Antibody swaps against a single-stranded DNA-binding protein

The target is a single-stranded DNA-binding protein from Synechococcales.

Target sequence: MTASITLVGRAATPLAAVFYESGSVRVTFAVTINRRRFGGPSEPFFLELWGKPAQRAHDEVQLGALIGVVGDLRMQDGKPWILVDRLEVLCAPCSDAAEVA

Starting antibody Fv, with heavy (H:) and light (L:) chains each numbered sequentially and target residues left unprefixed: VH: EVQLQESGPSLVKPSQTLSLTCSVTGDSITDEDWSWIRKFPGNKLEYMGYINFKGKTNYHPSLKSRISITRDTSKNQYYLQLNSVTTEDTATYYCARYSFYYWGQGTSVTVSS VL: DIVLTQSPATLSVTPGDSVSLSCRASQSVKKEFHWYQQKSHESPRLLIKYASTRASGIPSRFSGSGSGTDFTLSINSVETEDFGMYFCQQILGSPVTFGGGTKLEIK

Here is the predicted structure of the unmutated complex.
């Protein structure tokens, strides 16, 4: 038995995609939640995506993008991990300020 | 929370078509990839094939001439048809989401006269 | 087909023993490799995913290692509930294939 979760957060790592010879696709990456508080980063949630959500993530999610996910929350080696059922890209990442600097 | 349940006949005669249903709860089948696996007497597992979220199928080459996997997204079910069965198709049949985190309980099918 | 060869076919042990099960692939499957436990009259239960990651809810006495062609499942201090069949699986190649299984049985 697993818990369902809905969250909104930003892609915190580059996406890793595996395209299988069978035609399936798996995507993994981490997302962080922007928490109002004393600075410090939020704990990451690790995402595993298959099927359409994986294809969509591969095609549309950039590092720093704001995304919404619905899925099954699990704990794996003490880390929160989500087997994603549904993904929506809510906002592209903001422009990188490094070019201005 | 994803649950899968196989259903269908437990006895099928040689040369007939075996038809099984996988009923899925806790997830929509529309956006995922869904598979069938069977376990023969003697504990040998065989992956049979799947249907992906686009409706495209991938079948084990040894079954390709006889197998059909389909789905009905309105019922949240997907199906196995295996034509021209023989006694060598006697097995326990499982449905599973392709990620292989979720398996059904299995349904035992005997092919016998 | 990528052939997975499991050894030994049968492993007879006393509760409390530590054991290792082997699975060798006929070609590299990288880390796209899983281990399952199957007890009598039950469906397969995912133990180890992607060669070395324990699935949610799996006791720490189970561990997996390996990459490419040679994979090992280790069980430290076997408990009575651990007896049954163990299968390896690769998902990199098409078709997906399983090993022939290792039966873990009480001595």
């Amino acid at each position: 038995m697993t818990a369902s979760i809905t969250l909104v957060g930003r892609a915190a790592t580059p996406l890793a995609a595996v395209f299988y010879e069978s035609g399936s696709v798996r995507v993994t990456f981490a997302v962080t939640i922007n928490r109002r508080r004393f600075g410090g980063p939020s704990e990451p949630f690790f995402l595993e995506l298959w099927g359409k959500p994986a294809q969509r993530a591969h095609d549309e999610v950039q590092l720093g993008a704001l995304i919404g996910v619905v899925g099954d929350l699990r704990m794996q080696d003490g880390k929160p991990w989500i087997l994603v059922d549904r993904l929506e890209v809510l906002c592209a990442p903001c422009s990188d300020a490094a070019e201005v600097a | 929370e994803v649950q899968l349940q196989e259903s269908g006949p437990s006895l099928v005669k040689p040369s007939q078509t075996l038809s099984l249903t996988c009923s899925v709860t806790g997830d929509s089948i529309t956006d995922e990839d869904w598979s069938w696996i069977r376990k023969f007497p003697g504990n040998k597992l065989e992956y049979m094939g799947y249907i992906n979220f686009k409706g495209k199928t991938n079948y084990h080459p040894s079954l390709k001439s006889r197998i059909s996997i389909t789905r009905d997204t309105s019922k949240n079910q997907y199906y196995l048809q295996l034509n021209s069965v023989t006694t060598e198709d006697t097995a326990t049949y499982y449905c599973a989401r392709y990620s292989f985190y979720y398996w059904g309980q299995g349904t035992s099918v005997t092919v016998s006269s | 087909d990528i052939v997975l060869t499991q050894s030994p076919a049968t492993l007879s042990v006393t509760p409390g023993d530590s054991v290792s099960l082997s699975c060798r692939a006929s070609q590299s499957v990288k880390k796209e490799f899983h281990w399952y436990q199957q007890k009598s009259h039950e469906s397969p239960r995912l133990l180890i995913k992607y060669a070395s990651t324990r699935a949610s809810g799996i006791p720490s006495r189970f561990s997996g290692s390996g990459s490419g062609t040679d994979f090992t499942l280790s069980i430290n201090s076997v408990e009575t509930e651990d007896f049954g069949m163990y299968f390896c699986q690769q998902i990199l190649g098409s078709p997906v294939t399983f090993g022939g299984g290792t039966k873990l049985e009480i001595k």

Every structure and binding outcome here is a computed prediction, with no affinity measurement behind it.

Does leucine in place of L:Phe33, a CDR-L1 residue with no steady target contact, give the target a stronger partner than the starting design, our first template? No, an equivalent one is predicted. Leucine makes no lasting contact either, which probably explains the indifference. The template stays.

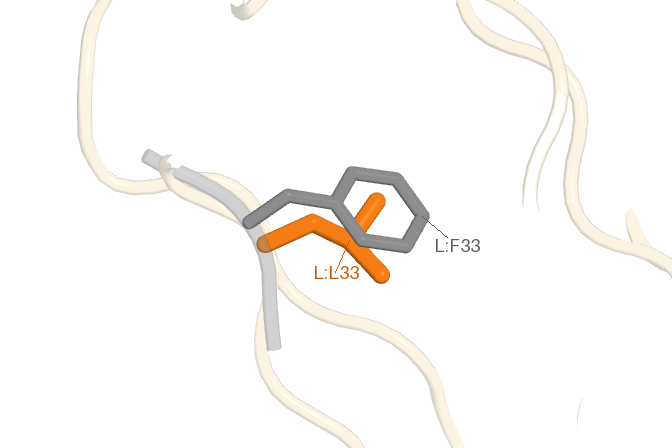
Leucine in place of L:Phe33, with the old side chain gray and the new one orange; target residues, blue in these close-ups, are too distant to appear. These views use one predicted model apiece and draw its polar contacts as dashes; the text follows the consensus of the predictions, so the two can differ.

Is a candidate with histidine in place of H:Asn58, glycine in place of H:Ser99 and phenylalanine in place of L:Leu92 a poorer binder than the template? The asparagine rests on Ser22, the serine lies against Trp50, and the leucine grazes Tyr20 and Glu21. Yes, it is predicted to be poorer, and is set aside. Histidine adds a hydrogen bond to the Ser22 backbone, but glycine hardly reaches Trp50 and phenylalanine only brushes Tyr20. L:Ser94 also loses its backbone hydrogen bond to Glu21, and L:Tyr50 its packing against Glu48. Those losses may outweigh the gains, though no single swap can be blamed.

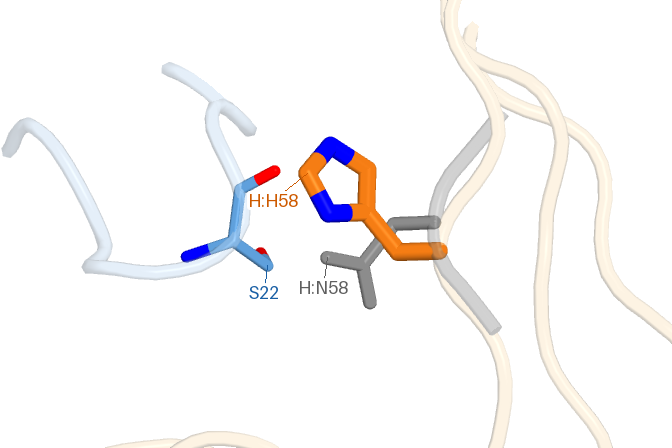
Histidine in place of H:Asn58, beside target Ser22.

Is binding lower or higher with arginine in place of H:Glu32, isoleucine in place of L:Arg54 and glutamate in place of L:Ser56? H:Glu32 sits near the like-charged Asp85, L:Arg54 forms a salt bridge with Asp77, and L:Ser56 leans on Arg74. Neither: predicted binding is essentially the same, so the template stays. The new arginine pairs with Asp85 and the new glutamate hydrogen-bonds to the Met75 backbone, but isoleucine gives up the Asp77 bridge. Gain and loss may cancel.

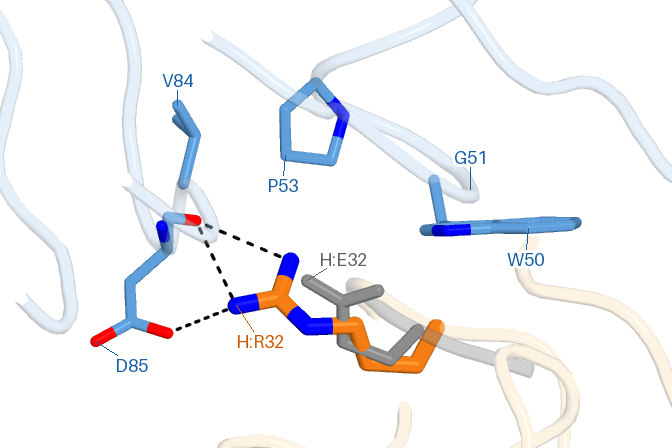
Arginine in place of H:Glu32, with target Trp50, Gly51, Pro53, Val84 and Asp85.

What happens if we go with leucine in place of H:Phe53, aspartate in place of H:Asn58 and leucine in place of H:Tyr98? H:Phe53 covers Gly51, Lys52 and Gln55, H:Asn58 meets Ser22, and H:Tyr98 hydrogen-bonds to Ser22 while resting on Ser24 and Trp50. Predicted binding gets much weaker, and the candidate is dropped. The complex cannot be modelled reliably, so there are no new contacts to read. Removing two aromatic rings at once is a plausible cause.

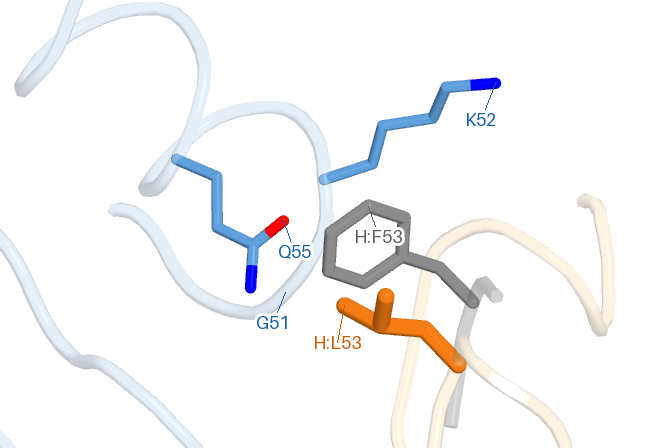
Leucine in place of H:Phe53, with target Gly51, Lys52 and Gln55.

Should we prioritize leucine in place of L:Ile91, which sits against Tyr20 from CDR-L3? There is no particular reason to: predicted binding is unchanged, and isoleucine stays. Leucine meets the same ring, suggesting that either branched hydrocarbon can supply this contact.

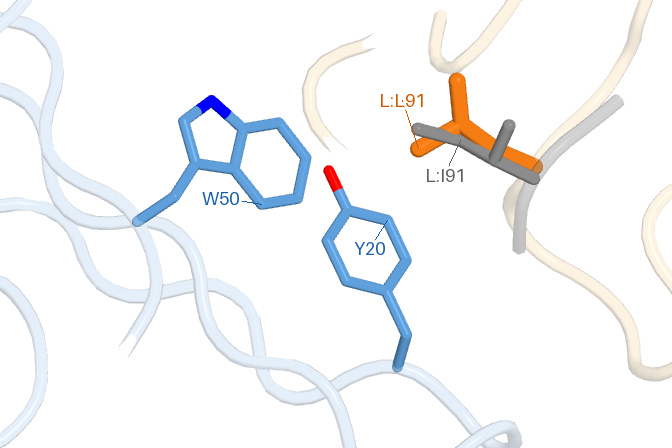
Leucine in place of L:Ile91, with target Tyr20 and Trp50.

Do glutamine in place of H:Glu32, phenylalanine in place of H:Tyr98 and phenylalanine in place of L:Leu92 give the target a stronger partner? The glutamate lies near Asp85, the tyrosine touches Ser22, Ser24 and Trp50, and the leucine skims Tyr20 and Glu21. Yes, a stronger partner is predicted, and this becomes the template. Glutamine removes a like charge and hydrogen-bonds to the Trp50 backbone. H:Phe98 loses the Ser22 hydrogen bond but keeps its ring against Ser24 and Trp50, while L:Phe92 stays marginal. Nearby, H:Asp33 gains a hydrogen bond to Ser24. Relief of repulsion is an appealing explanation, but the swaps share the credit.

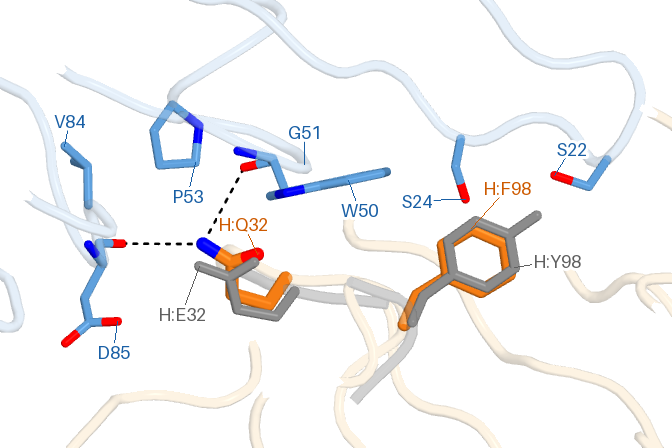
Glutamine in place of H:Glu32 and phenylalanine in place of H:Tyr98, with target Ser22, Ser24, Trp50 and Asp85 among the residues drawn.

Is a candidate with just glycine in place of H:Ser99, which touches Trp50 from CDR-H3, a poorer binder? No, it is predicted to be better, and glycine joins the template. It scarcely touches Trp50, so the contacts do not explain the gain. Perhaps the loop benefits from extra room or backbone freedom. The same swap was in an earlier, weaker candidate, which shows how little a combination says about each member.

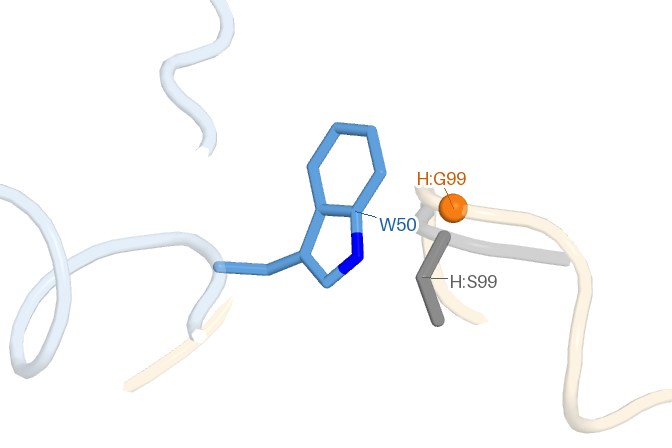
Glycine in place of H:Ser99, beside target Trp50.

Is binding lower or higher with tryptophan in place of H:Arg97, lysine in place of L:Arg54 and leucine in place of L:Gly93? The arginines form salt bridges with Asp85 and Asp77 respectively, and the glycine just reaches Glu21. Lower, by prediction, so none is kept. Lysine preserves the Asp77 bridge, while tryptophan trades the Asp85 bridge for contact with Trp50 and Leu83. Leucine settles against Glu21 as neighboring L:Ser94 loses its packing against Glu21 and Ser22. Either the lost charge pair or the disturbed CDR-L3 could be responsible.

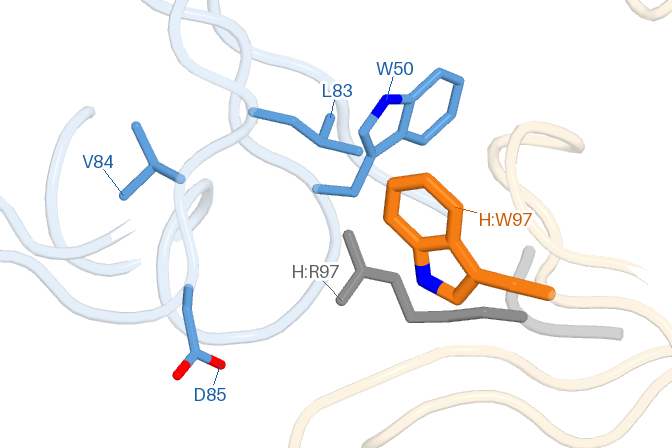
Tryptophan in place of H:Arg97, with target Trp50, Leu83, Val84 and Asp85.

What happens with tyrosine in place of H:Phe53, the CDR-H2 ring over Gly51, Lys52 and Gln55? Very little: predicted binding is roughly unchanged, and the template stays. Tyrosine still covers Gly51 and Lys52, though not Gln55, and its hydroxyl finds no target partner. The shared ring seems to do the work.

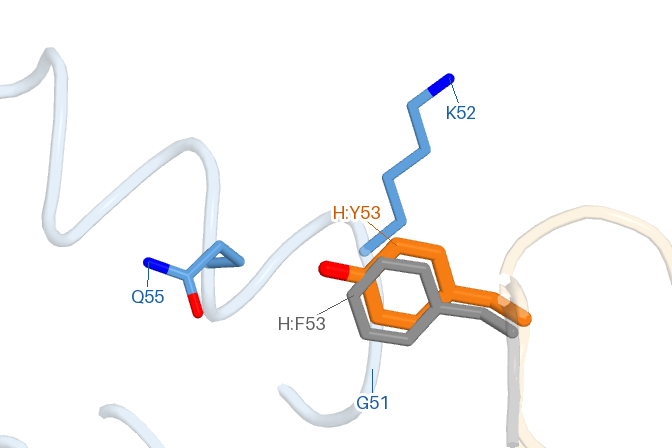
Tyrosine in place of H:Phe53, with target Gly51, Lys52 and Gln55.

Should we prioritize methionine in place of H:Phe98, asparagine in place of H:Gly99 and asparagine in place of L:Tyr50? The phenylalanine lies on Ser24 and Trp50, the glycine brushes Trp50, and the tyrosine both contacts and hydrogen-bonds to Arg26 and Glu48. No, pass on it; predicted binding falls. H:Asn99 reaches Trp50, but methionine only grazes Ser22 and Ser24, and L:Asn50 keeps just a faint touch on Arg26. The replacements probably lack the breadth and reach of the two rings.

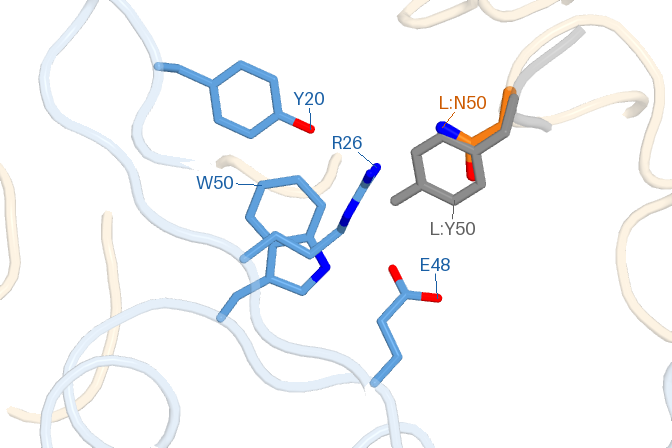
Asparagine in place of L:Tyr50, with target Tyr20, Arg26, Glu48 and Trp50.

Does isoleucine in place of L:Ser56 give the target a stronger partner? In this template, the CDR-L2 serine touches Arg74 and hydrogen-bonds to the Met75 backbone. No, a weaker one is predicted, and serine stays. Isoleucine keeps the Arg74 contact but loses the hydrogen bond, while H:Tyr50 loses its bond to Ser24 and H:Tyr101 its contact with Trp81. A polar side chain likely suits this spot, since glutamate also bonded to Met75.

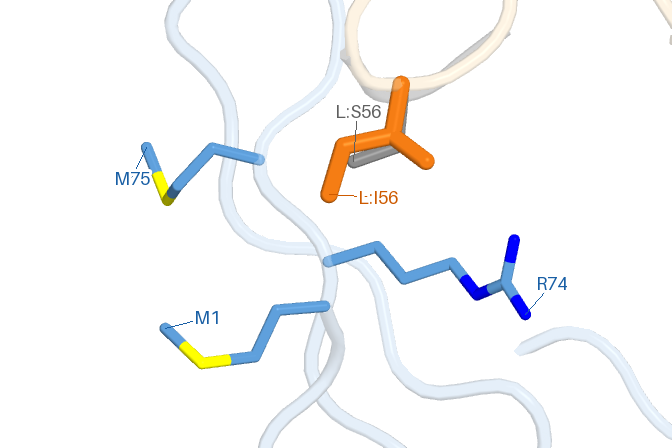
Isoleucine in place of L:Ser56, with target Met1, Arg74 and Met75.

Does leucine in place of L:Phe33, which still has no steady target contact, make a poorer binder on the current template? No, an equivalent one is predicted, and phenylalanine stays. Leucine again sits outside the interface, apparently unaffected by the swaps adopted since.

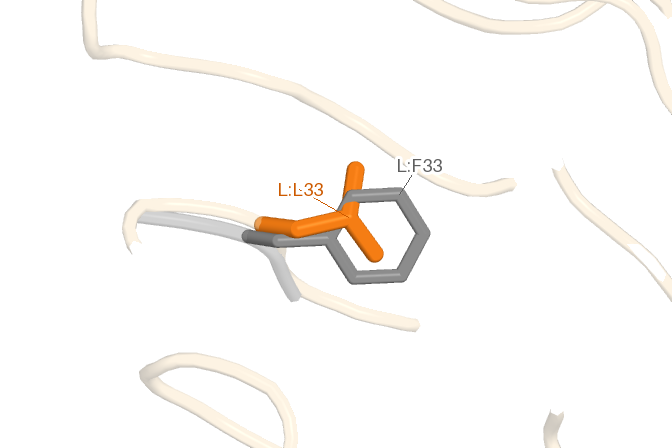
Leucine in place of L:Phe33, with no target residue near enough to draw.

Is binding lower or higher with leucine in place of H:Asn58, glutamate in place of H:Tyr101 and valine in place of H:Tyr102? The asparagine now hydrogen-bonds to the Ser22 backbone. H:Tyr101 bonds to Glu48 and rests on Trp81 and Leu83, while H:Tyr102 bonds to Asp72 and also meets Leu83. Much lower, by prediction, and the candidate is discarded. Leucine touches Ser22 without a hydrogen bond, valine loses steady contact, and glutamate pairs with Arg74 but sits near the like-charged Glu48. The tyrosines probably suit this patch because their rings cover hydrophobic side chains while their hydroxyls can bond to acidic ones.

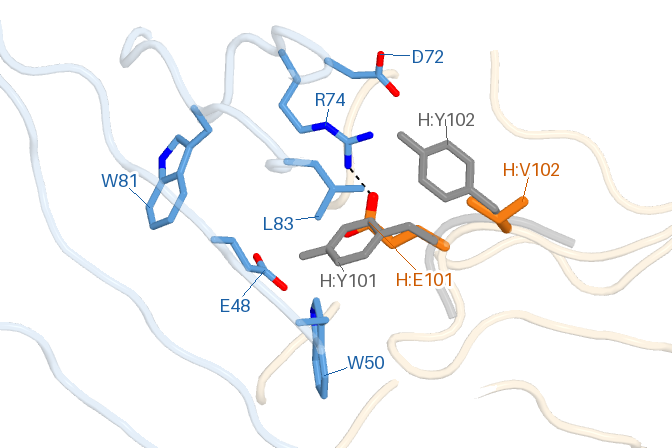
Glutamate in place of H:Tyr101 and valine in place of H:Tyr102, with target Glu48, Trp50, Asp72, Arg74, Trp81 and Leu83.

What happens with serine in place of H:Gly26, proline in place of H:Asp27, tyrosine in place of H:Phe53 and glutamate in place of H:Lys54? The glycine skims Asp85, the aspartate puts a like charge near it, the phenylalanine covers Gly51, Lys52 and Gln55, and the lysine has no steady contact. Predicted binding improves, and all four enter the template. Proline rests against Asp85, and H:Gln32 gains a hydrogen bond to that residue's backbone. Tyrosine covers Gly51 and Lys52, while serine and glutamate make no lasting contact. Tyrosine alone was neutral, so removing another acid near Asp85 is a likely contributor, though it is not tested separately.

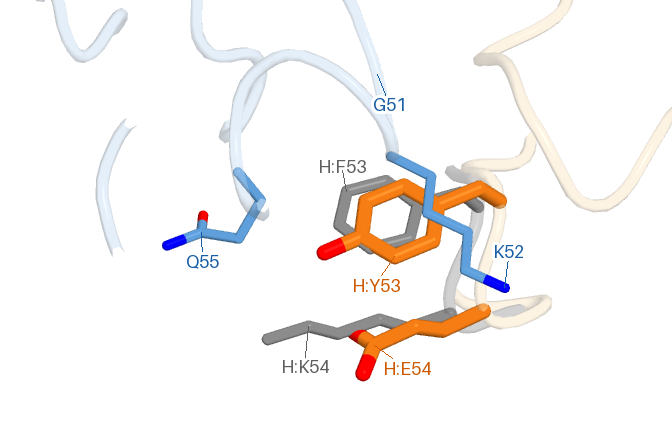
Tyrosine in place of H:Phe53 and glutamate in place of H:Lys54, with target Gly51, Lys52 and Gln55.

Should we prioritize glycine in place of H:Ser26, aspartate in place of H:Pro27, serine in place of H:Gly99 and leucine in place of L:Phe92, all starting residues? H:Ser26 has no steady contact, H:Pro27 meets Asp85, H:Gly99 grazes Trp50, and L:Phe92 brushes Tyr20 and Glu21. No; predicted binding falls, and the template stays. Serine regains contact with Trp50 and leucine makes a backbone hydrogen bond with Glu21, but aspartate again faces Asp85 and H:Gln32 loses its bond to Trp50. Renewed repulsion and the loss of the helpful H:Gly99 may both count.

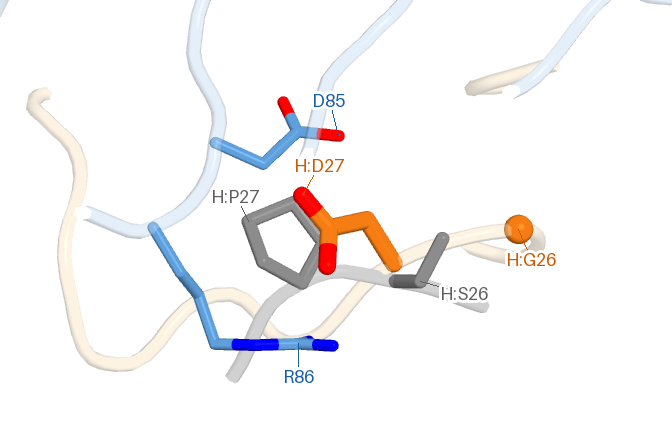
Aspartate in place of H:Pro27 and glycine in place of H:Ser26, with target Asp85 and Arg86.

Do arginine in place of H:Tyr53, asparagine in place of L:Ser56 and methionine in place of L:Ile91 give the target a stronger partner? The tyrosine covers Gly51 and Lys52, the serine bonds to the Met75 backbone, and the isoleucine touches Tyr20 and Trp50. No, a far weaker one is predicted, and it is dropped. Each replacement keeps those contacts, so they do not explain the fall. Elsewhere, H:Pro27 and H:Gln32 let go of Asp85, and H:Tyr50 loses its bond to Ser24. Arginine's positive charge beside Lys52 might be unsettling the heavy chain.

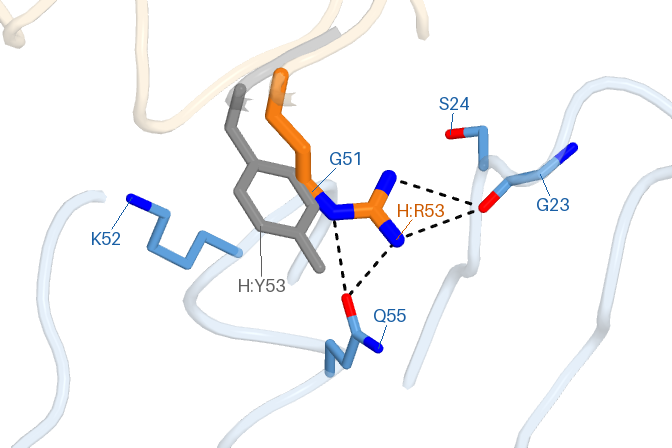
Arginine in place of H:Tyr53, with target Gly23, Ser24, Gly51, Lys52 and Gln55.

Is a candidate with tryptophan in place of H:Tyr50 a poorer binder? This CDR-H2 tyrosine rests on Ser22 and hydrogen-bonds to the backbones of Ser22 and Ser24. No, it is predicted to be equivalent, and tyrosine stays. Tryptophan keeps the Ser22 bond, loses the Ser24 bond and spreads onto Gly23, so the broader ring may compensate.

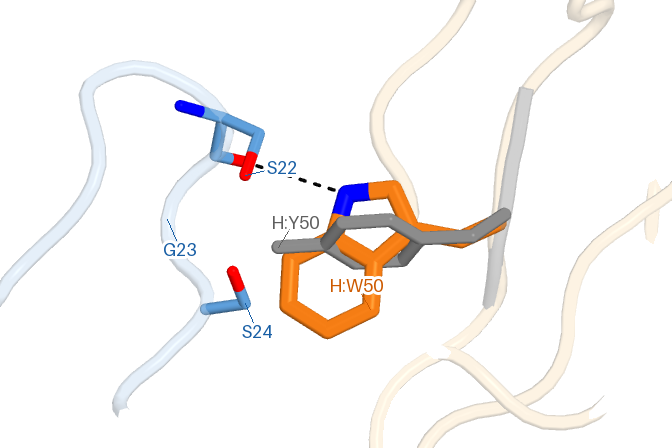
Tryptophan in place of H:Tyr50, with target Ser22, Gly23 and Ser24.

Is binding lower or higher with leucine in place of L:Phe92, which only skims Tyr20 and Glu21? Neither: predicted binding is essentially the same, and phenylalanine stays. Leucine makes a backbone-to-backbone hydrogen bond with Glu21, to no evident benefit. This suggests the side chain mattered little in the earlier combinations.

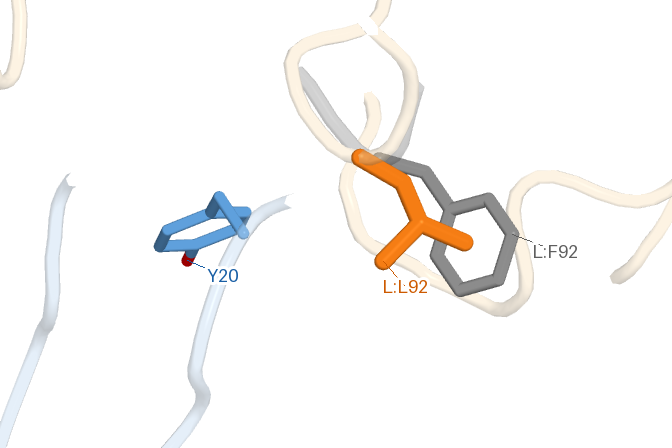
Leucine in place of L:Phe92, beside target Tyr20.

The best design overall is the current template, with a confidently modelled interface and far better predicted binding than the start. It carries H:Ser26, H:Pro27, H:Gln32, H:Tyr53, H:Glu54, H:Phe98, H:Gly99 and L:Phe92.

Final sequence: VH: EVQLQESGPSLVKPSQTLSLTCSVTSPSITDQDWSWIRKFPGNKLEYMGYINYEGKTNYHPSLKSRISITRDTSKNQYYLQLNSVTTEDTATYYCARFGFYYWGQGTSVTVSS VL: DIVLTQSPATLSVTPGDSVSLSCRASQSVKKEFHWYQQKSHESPRLLIKYASTRASGIPSRFSGSGSGTDFTLSINSVETEDFGMYFCQQIFGSPVTFGGGTKLEIK

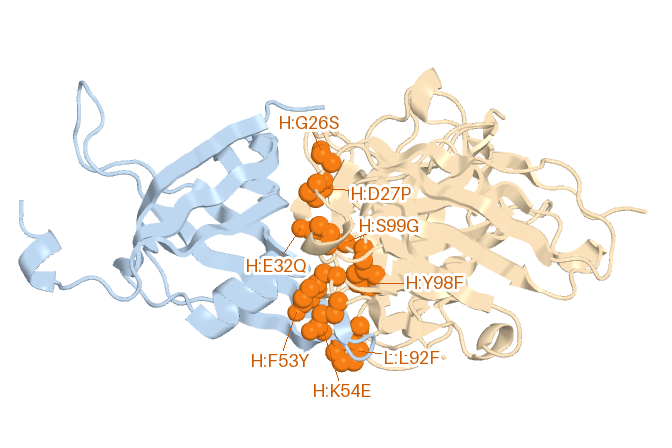
The final complex, with the target pale blue, the binder pale orange and side chains that differ from the start as orange spheres.

The predictions favor uncharged residues at H:27 and H:32 around Asp85, with H:Arg97 supplying the opposite charge. They favor aromatic rings at H:53 over Gly51 and Lys52 and at H:98 against Ser24 and Trp50, with glycine next door at H:99. Tyrosines at H:101, H:102 and L:50 combine packing with hydrogen bonds across Arg26, Glu48, Asp72, Arg74 and Leu83. Much of this evidence comes from combined swaps.

Around that core, the predictions favor serine at L:56 for the Met75 backbone, and accept tyrosine or tryptophan at H:50, isoleucine or leucine at L:91, and phenylalanine or leucine at L:33 and L:92. The modelled salt bridges from L:Glu32 to Arg26, L:Lys49 to Glu48 and L:Arg54 to Asp77 persist, though none is tested alone. What the predictions disfavor is an acid beside Asp85 or Glu48, isoleucine at L:56, and combinations that strip aromatic rings from the interface.